# Antibody Fv variants against a CRISPR-associated endonuclease

An arginine, flanked by a valine and a proline, marks a loop of the target, a CRISPR-associated endonuclease. The antibody Fv examined here is modelled across this loop and a neighbouring helix. All structures and effects come from computational prediction, and real binding may differ.

Target sequence: MIKRKVTTDWIVRQIREGKAYRFYLTSDWQKVRDAKKAKEHYECERCRAVGKYSPCEAVHHKLYLKVRPDLALDINNLECLCKDCHYKEHHKYEPKKLKDEFAERW

Starting design: VH: QVQLVQSGAEVKKPGASVKVSCKAFGYTSTSSLMHWVRQAPGQGLEWVGWITMEEGYTNYAQKFQGRVTMTRDTSISTAYMELSRLRSDDTAVYYCARPSRSSWGLAIWGQGTMVTVSS VL: DIQMTQSPSSVSASVGDRVTIACRASESIFKSLNWYQQRPGKAPQLLIYAADKLQSGVPSRFSGSGSGTDFTLTINSLQPEDFATYYCQQIRDLPLTFGGGTKLEIK

Computed backbone of the complex, before any changes:
Amino acid sequence: MIKRKVTTDWIVRQIREGKAYRFYLTSDWQKVRDAKKAKEHYECERCRAVGKYSPCEAVHHKLYLKVRPDLALDINNLECLCKDCHYKEHHKYEPKKLKDEFAERW
Amino acid sequence: QVQLVQSGAEVKKPGASVKVSCKAFGYTSTSSLMHWVRQAPGQGLEWVGWITMEEGYTNYAQKFQGRVTMTRDTSISTAYMELSRLRSDDTAVYYCARPSRSSWGLAIWGQGTMVTVSS
Amino acid sequence: DIQMTQSPSSVSASVGDRVTIACRASESIFKSLNWYQQRPGKAPQLLIYAADKLQSGVPSRFSGSGSGTDFTLTINSLQPEDFATYYCQQIRDLPLTFGGGTKLEIK
């Protein structure tokens, strides 16, 4: 776990250096991710919307880290997804860009 | 509450450069982005790029790459946009803008700086 | 680049009317869309973010809807101050891009 103050500038530097994965290792990220999971009762939001239950396995950014690094820790920019929904989201439009800039790996 | 105040209107000849300033007043976060957006007379809005305020990392629209330079001076809470090798079609109002803390959009705009490029 | 197409380019309406303005993205942007109002001679003002979320201080007669590629801004019961130009903006990917604008004029 990386224990530093996460700033927009630091995030942009990590992305430029090909090290976006380091954001997901920060304590600031882990705190907001855990808060989001708890807010959504540890369930997939997309499955819940269609009347199904699946456990939340990942938290992903609605607005990509590279586009809005300033919203990286905004709980409203986060979505809880199960494995299936998370996989579909990352391979829906950009299947070959499953890299550090999209979401936390599990 | 944040307020953005820009430098005054500029008249330039083709081939010259212009540097527009944008000073922030009120509480600001050094973790935010400052965006620049332009609008030619009678035309729509066009995104130029953004700069990170703490270390000055930039992202420019490809159209401006090589001609635009964005900088900042954190000691006076001021962002700058410099556009070089000006052409007549660079005539526009140039805005600085940023999001507020809870908004995904550009909630806070400067008043705009008219840059006129004419021979 | 993601292209944003607005329609109509202009519309004439009377105070009290209901107006809708359309915005279409060249590819899916989910709900990554903002709406701005620009009064003549003024900087743009944010109205709607995330397709359907009302910015603080914006009157409730404004609403947004849509997801994916097709979005609308609706103004119920037009007021005199609503005659302005309206722009959509996608924030899905860089470069950020705006629609061409819709000018709302008094009839």
């Amino acid at each position: 776990m990386i224990k530093r103050k996460v700033t927009t500038d630091w995030i942009v530097r990590q992305i430029r250096e090909g090290k976006a994965y380091r954001f997901y290792l920060t304590s600031d990220w882990q705190k907001v991710r855990d808060a989001k999971k708890a807010k959504e009762h540890y369930e997939c939001e997309r499955c819940r919307a269609v009347g199904k239950y699946s456990p939340c396995e990942a938290v992903h950014h609605k607005l990509y880290l590279k586009v809005r690094p300033d919203l990286a820790l905004d709980i409203n920019n986060l979505e809880c997804l199960c494995k299936d929904c998370h996989y579909k989201e990352h391979h829906k439009y950009e299947p070959k860009k499953l890299k550090d800039e999209f979401a936390e790996r599990w | 509450q944040v307020q953005l105040v820009q430098s005054g209107a500029e008249v330039k000849k083709p081939g010259a450069s212009v540097k527009v300033s944008c000073k922030a007043f009120g509480y600001t976060s050094t973790s935010s982005l400052m965006h620049w957006v332009r609008q030619a007379p009678g035309q729509g809005l066009e995104w130029v790029g953004w700069i990170t305020m703490e270390e000055g990392y930039t992202n420019y629209a490809q159209k401006f790459q090589g001609r635009v330079t964005m900088t900042r001076d954190t000691s006076i809470s001021t962002a700058y946009m410099e556009l070089s090798r000006l052409r007549s079609d660079d005539t526009a109002v140039y805005y600085c803008a940023r999001p507020s803390r809870s908004s995904w959009g550009l909630a806070i705009w400067g008043q705009g700086t008219m840059v006129t490029v004419s021979s | 680049d993601i292209q944003m197409t607005q329609s109509p380019s202009s519309v004439s309406a009377s105070v009290g009317d209901r107006v809708t303005i359309a915005c279409r993205a060249s590819e899916s942007i989910f709900k990554s869309l903002n709406w701005y109002q620009q009064r003549p001679g003024k900087a743009p003002q944010l109205l709607i973010y995330a397709a359907d979320k009302l910015q603080s201080g914006v009157p409730s007669r404004f609403s947004g809807s849509g997801s994916g590629t097709d979005f609308t801004l609706t103004i119920n019961s037009l007021q005199p101050e609503d005659f302005a130009t309206y722009y959509c903006q996608q924030i899905r990917d860089l470069p950020l891009t705006f629609g061409g604008g819709t000018k709302l004029e008094i009839k």

Numbering is sequential along each chain. Binder residues carry the prefix VH or VL, and residues without one belong to the target. Initially, CDR-H2 faces the helix bearing Asp9, Val12, Arg13 and Arg16, while CDR-H3 and CDR-L3 meet the loop around Arg68. Each variant is made from and compared with the baseline, the best design up to that point.

## The loop around Arg68 and its flanks

Introduced into this binder, VL Leu96→Lys is a large setback for predicted binding. The leucine only grazes Val67, yet with lysine the Fv cannot be placed reliably on the target. A charge may be hard to accommodate beside this nonpolar residue.

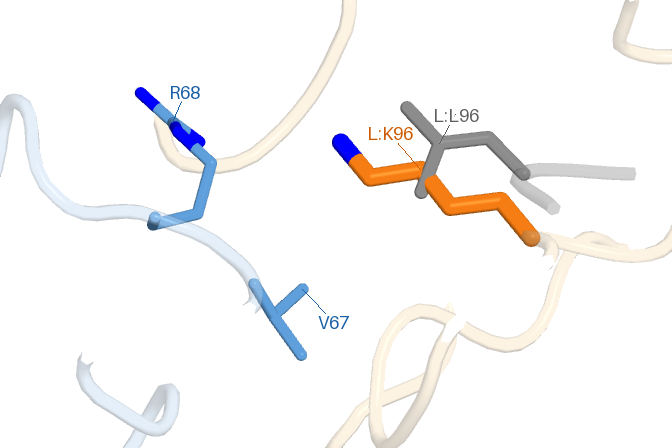
VL Leu96→Lys near Val67 and Arg68, with the old side chain gray, the new one orange and target residues blue. Here and below, any dashes link polar atoms that lie close in one sampled model; the discussion ignores those that don't recur across predictions.

Predicted affinity for the pair VH Tyr57→Leu and VL Ser28→Tyr is improved, and this variant becomes the baseline. VH Leu57 keeps the packing against Val12 and Arg16 and trades Arg13 for Asp9. VL Tyr28 hydrogen-bonds to Glu89 instead of Tyr93 and lies against Lys92 and Tyr93, while CDR-H1 loses contacts with Thr7 and Thr8. This variant alone cannot apportion the gain.

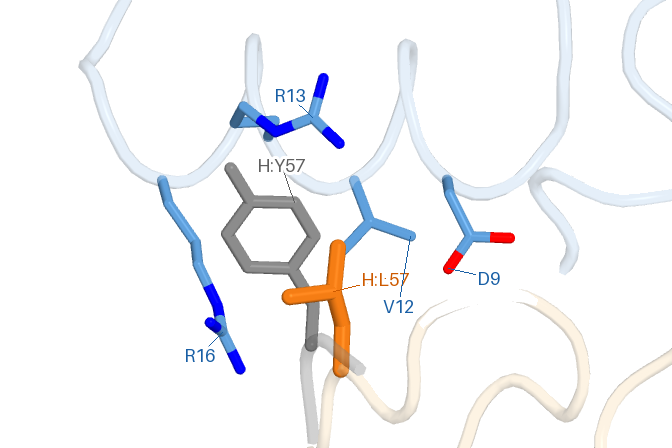
VH Tyr57→Leu with Asp9, Val12, Arg13 and Arg16.

When VH Pro99→Asp enters the baseline, modelled binding improves, and the mutation is kept. Like proline, aspartate rests against Arg68, but it adds a salt bridge, and VH Ser100 gains a backbone hydrogen bond to the same arginine. The charge pairing apparently outweighs repulsion from nearby Asp70.

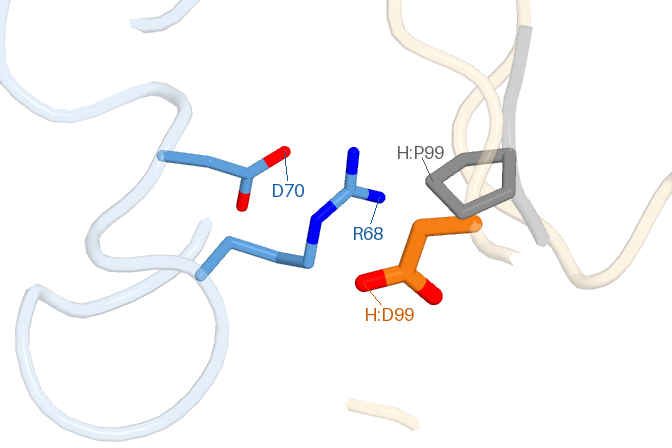
VH Pro99→Asp beside Arg68 and Asp70.

With VH Trp50→Ala in place, computed binding is far weaker than for the baseline. The tryptophan covers Val12, and without it no reliable complex emerges. A methyl group is probably too small to replace the indole ring.

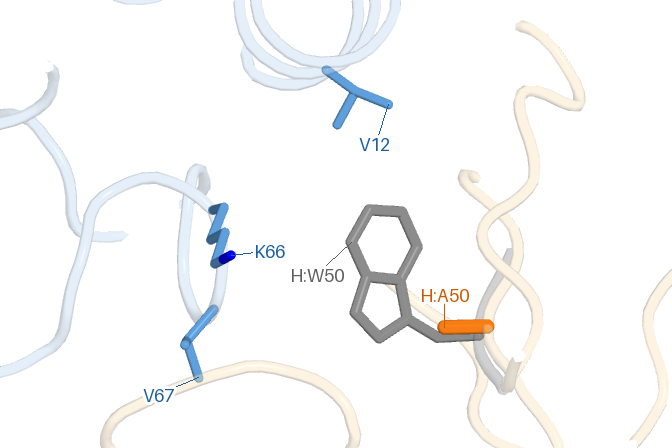
VH Trp50→Ala with Val12, Lys66 and Val67.

## CDR-L1 and the tip of CDR-H3

The VL Tyr28→Met substitution is neutral for predicted affinity and is not kept. Tyrosine hydrogen-bonds to Glu89 and leans on it and Tyr93, whereas methionine finds no lasting contact. The tyrosine's interactions thus seem to contribute little.

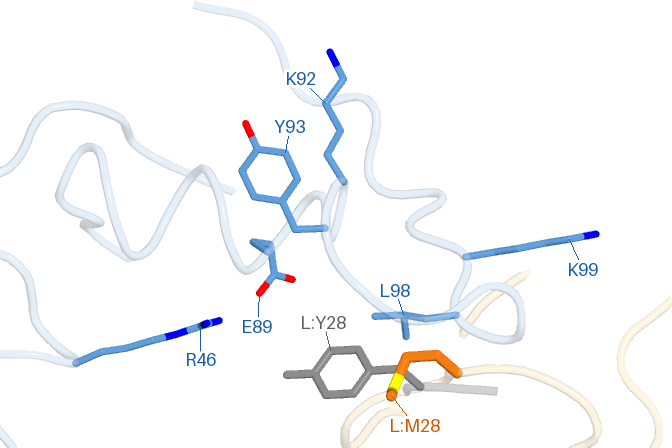
VL Tyr28→Met in the vicinity of Glu89, Lys92 and Tyr93.

In this binder, VH Trp104→Asn is a setback for modelled binding. Tryptophan spans Lys62, Leu63, Leu71 and Asn77, while asparagine reaches only Leu63. The small polar side chain likely leaves much of this partly hydrophobic patch uncovered.

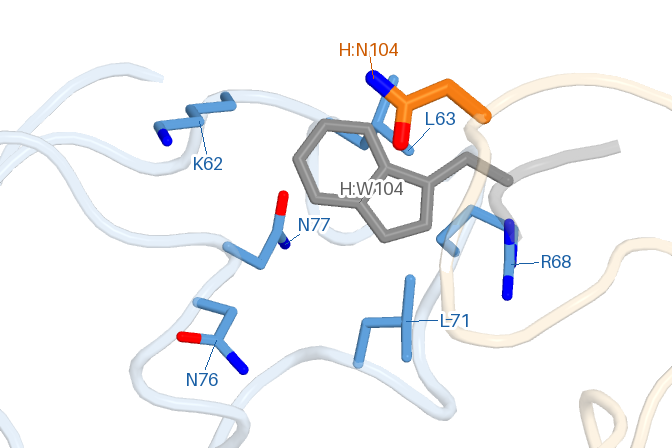
VH Trp104→Asn among Lys62, Leu63, Leu71 and Asn77.

Expected affinity for VL Tyr28→Ser is essentially unaltered, so the baseline stands. Serine gives up the Glu89 hydrogen bond and merely brushes Lys92 and Tyr93. Because this reverses half of the earlier double mutation at no evident cost, VH Leu57 is the likelier source of that gain.

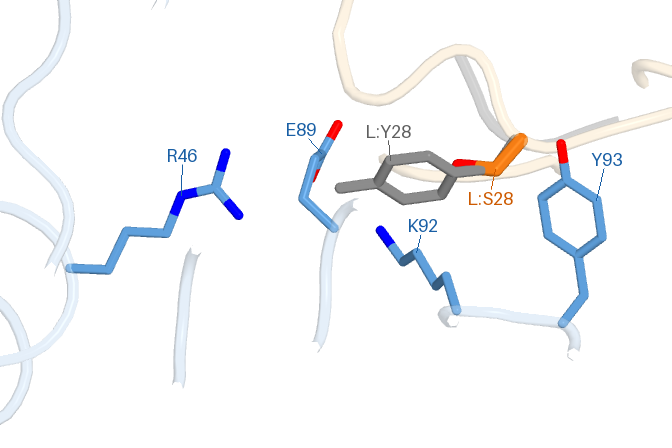
VL Tyr28→Ser with Arg46, Glu89, Lys92 and Tyr93.

When VH Gly105→Ser is introduced, predicted binding is greatly weakened. Both residues make only marginal contact with Arg68. Elsewhere, CDR-H2 gains contacts with Arg16 and VL Tyr28 loses its hydrogen bond, which does not explain so large a drop. CDR-H3 may need glycine's small size or backbone freedom here.

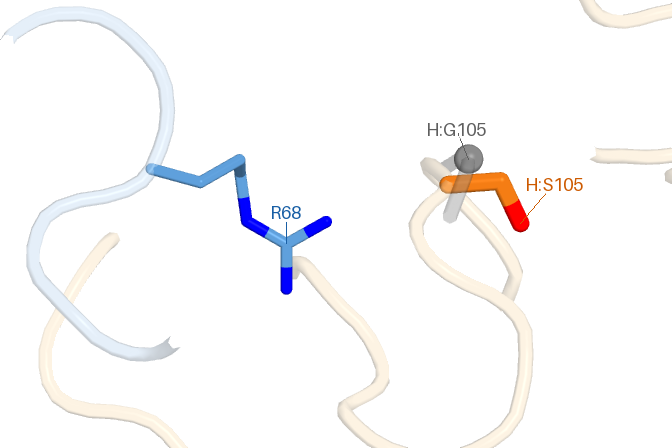
VH Gly105→Ser next to Arg68.

With VL Tyr28→Glu in place, computed binding about matches the baseline, which is retained. Glutamate loses the contacts with Glu89 and Tyr93 and just reaches Lys92, while VL Phe30 settles against Glu89. The position appears to tolerate very different side chains.

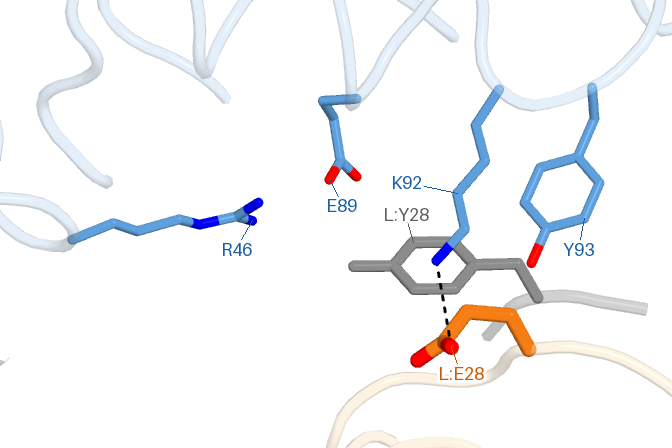
VL Tyr28→Glu with Arg46, Glu89, Lys92 and Tyr93.

Together, VH Ser100→Asp and VL Phe30→Tyr are neutral for predicted affinity, and neither is carried forward. VH Asp100 loses the backbone hydrogen bond to Arg68, and either aromatic ring sits against Arg46. VH Thr58 and VL Arg92 pick up contacts with Arg16 and Tyr93, respectively, so small effects could be cancelling.

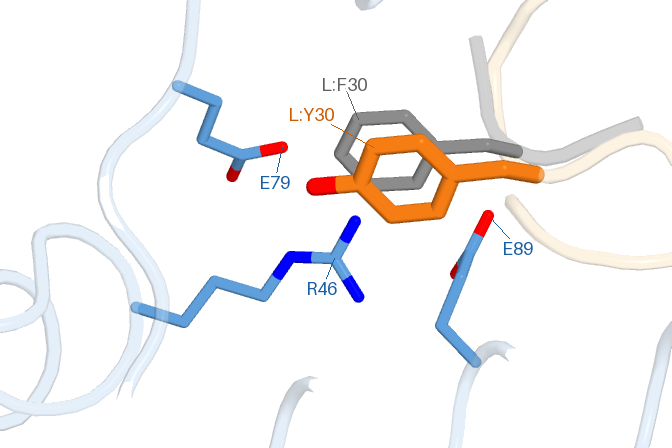
VL Phe30→Tyr with Arg46, Glu79 and Glu89.

## The Asp9 helix and the Tyr64 contact

Introduced into the baseline, VH Glu54→Gly is an improvement for predicted binding and is adopted. Glutamate holds a negative charge close to Asp9, which glycine scarcely contacts, and VH Leu57 and VH Thr58 now engage Arg16. Relief of repulsion may contribute, as may a less crowded, more flexible loop.

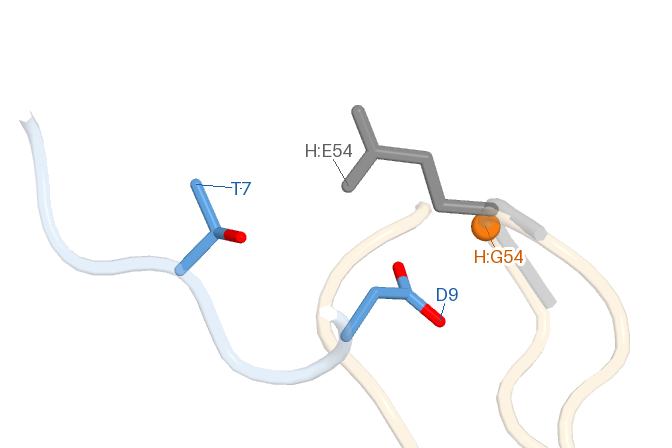
VH Glu54→Gly near Thr7 and Asp9.

Computed affinity for VH Leu33→Asp is severely compromised. Leucine lightly borders Thr8, Val67, Pro69 and Asp70, and the aspartate variant has no dependable binding geometry. A carboxylate probably suits neither the nonpolar neighbours nor the charge of Asp70.

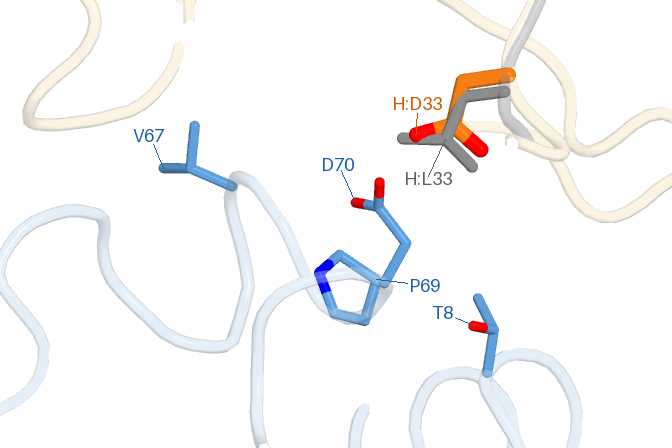
VH Leu33→Asp among Thr8, Val67, Pro69 and Asp70.

When VH Ser31→Asn and VL Arg92→Gly are introduced together, modelled binding is weakened. VH Asn31 keeps the backbone hydrogen bond to Thr8 and also bonds to that residue through its side chain. VL Gly92 forfeits arginine's hydrogen bond and packing with Tyr64 and its salt bridge to Glu89. These losses are a plausible cause, although neither mutation is tested alone.

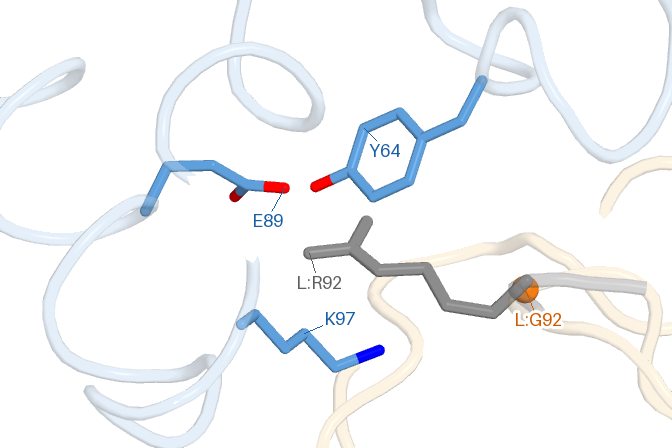
VL Arg92→Gly with Tyr64, Glu89 and Lys97.

With VH Gly54→Lys in place, predicted binding is weaker than for the baseline. Despite its complementary charge, lysine forms no salt bridge with Asp9 and, like glycine, only skims it. Glycine outperforms both an acidic and a basic residue, which suggests that size or backbone conformation matters beyond charge.

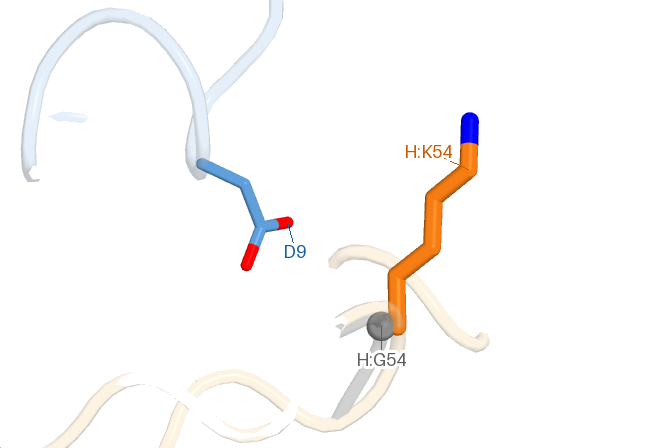
VH Gly54→Lys beside Asp9.

The combination of VH Leu57→Glu and VL Tyr28→Ser is neutral for expected affinity and is not adopted. VH Glu57 still contacts Val12 and forms salt bridges with Arg13 and Arg16, but it also brings its charge close to Asp9. VL Ser28 loses the packing against Glu89 and Tyr93. Repulsion and the cost of shedding water may offset the new salt bridges.

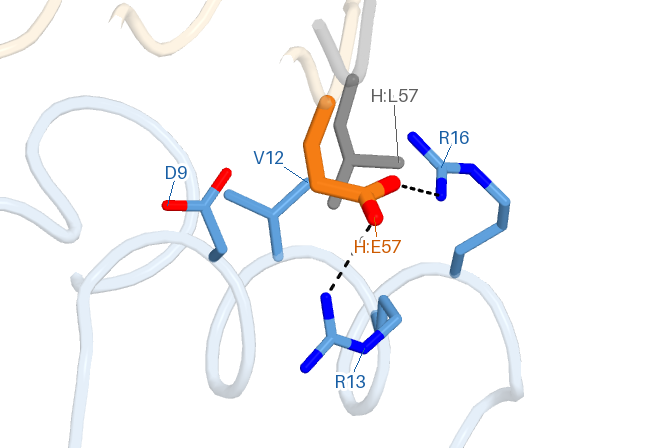
VH Leu57→Glu with Asp9, Val12, Arg13 and Arg16.

Placed in this binder, VH Glu55→Asn is a setback for computed binding. Asparagine preserves the backbone hydrogen bond and packing with Asp9 but loses the salt bridge to Arg13. That pairing seems worth more than removing a like charge beside Asp9.

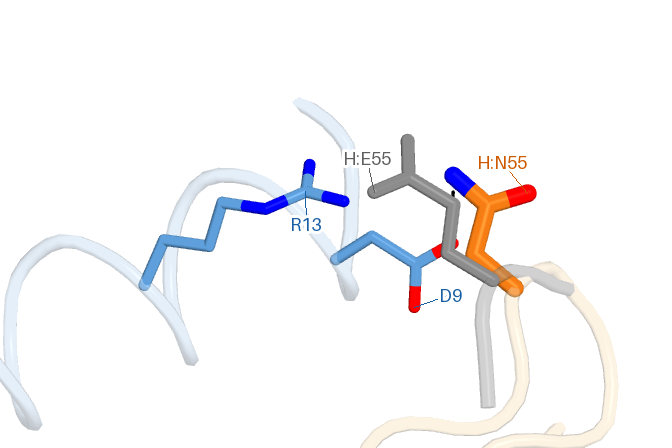
VH Glu55→Asn with Asp9 and Arg13.

## The CDR-L1 side of the interface

Predicted affinity for VL Glu27→Met is about the same, and glutamate stays. It makes only a glancing contact with Lys97, and methionine has no persistent partner, consistent with a peripheral position.

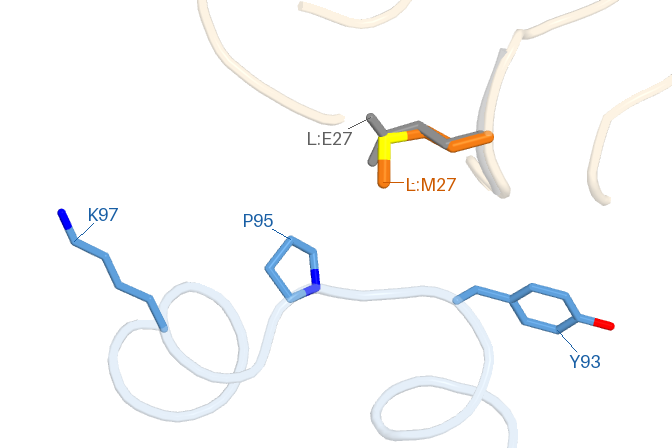
VL Glu27→Met near Tyr93, Pro95 and Lys97.

When VL Ser32→Asn is introduced, modelled binding improves, and the mutation is kept. Serine hardly reaches Lys62 and Leu63, whereas asparagine hydrogen-bonds to the Lys62 backbone and packs against Leu63. VL Phe30 also gains contact with Lys62, and VH Trp104 with Asn76. The longer amide side chain appears to close a gap to the target loop.

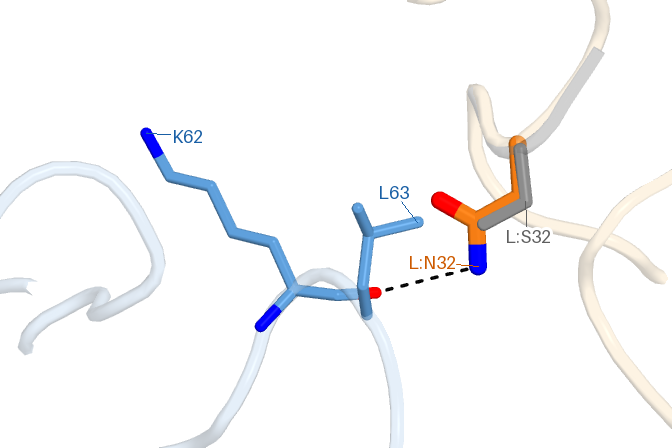
VL Ser32→Asn beside Lys62 and Leu63.

## The assembled interface

The best design carries VH Tyr57→Leu, VH Pro99→Asp, VH Glu54→Gly, VL Ser28→Tyr and VL Ser32→Asn. Its predicted binding is far better than that of the starting design, and its interface is modelled with confidence.

Final design: VH: QVQLVQSGAEVKKPGASVKVSCKAFGYTSTSSLMHWVRQAPGQGLEWVGWITMGEGLTNYAQKFQGRVTMTRDTSISTAYMELSRLRSDDTAVYYCARDSRSSWGLAIWGQGTMVTVSS VL: DIQMTQSPSSVSASVGDRVTIACRASEYIFKNLNWYQQRPGKAPQLLIYAADKLQSGVPSRFSGSGSGTDFTLTINSLQPEDFATYYCQQIRDLPLTFGGGTKLEIK

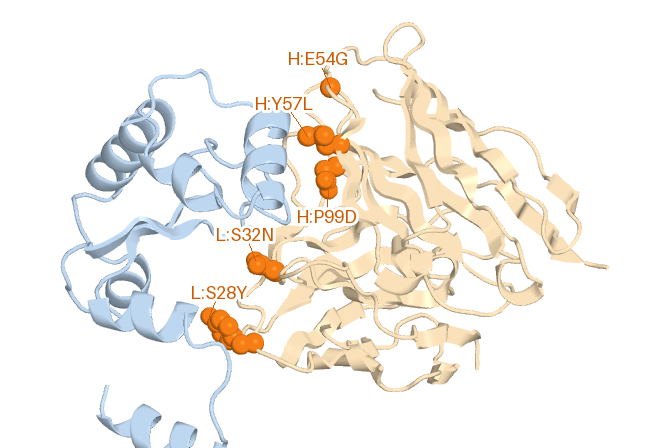
The whole final complex, with the target pale blue, the binder pale orange and side chains that differ from the start as orange spheres.

Along the target loop, the predictions favor an aspartate at VH 99 to pair with Arg68, a large aromatic at VH 104 over Leu63 and Leu71, and an asparagine at VL 32 to reach the Lys62 backbone. Less directly, they support an arginine at VL 92 for Tyr64 and Glu89. On the helix, they favor tryptophan at VH 50 against Val12, glutamate at VH 55 opposite Arg13, and probably leucine over tyrosine at VH 57, where glutamate also seems tolerated.

Glycine is preferred at VH 54 and VH 105, whereas VL 27 and VL 28 leave room for variation. The changes to avoid, by these predictions, are shrinking either interface tryptophan and placing a charge at VH Leu33 or VL Leu96, however slight the contacts of those leucines appear.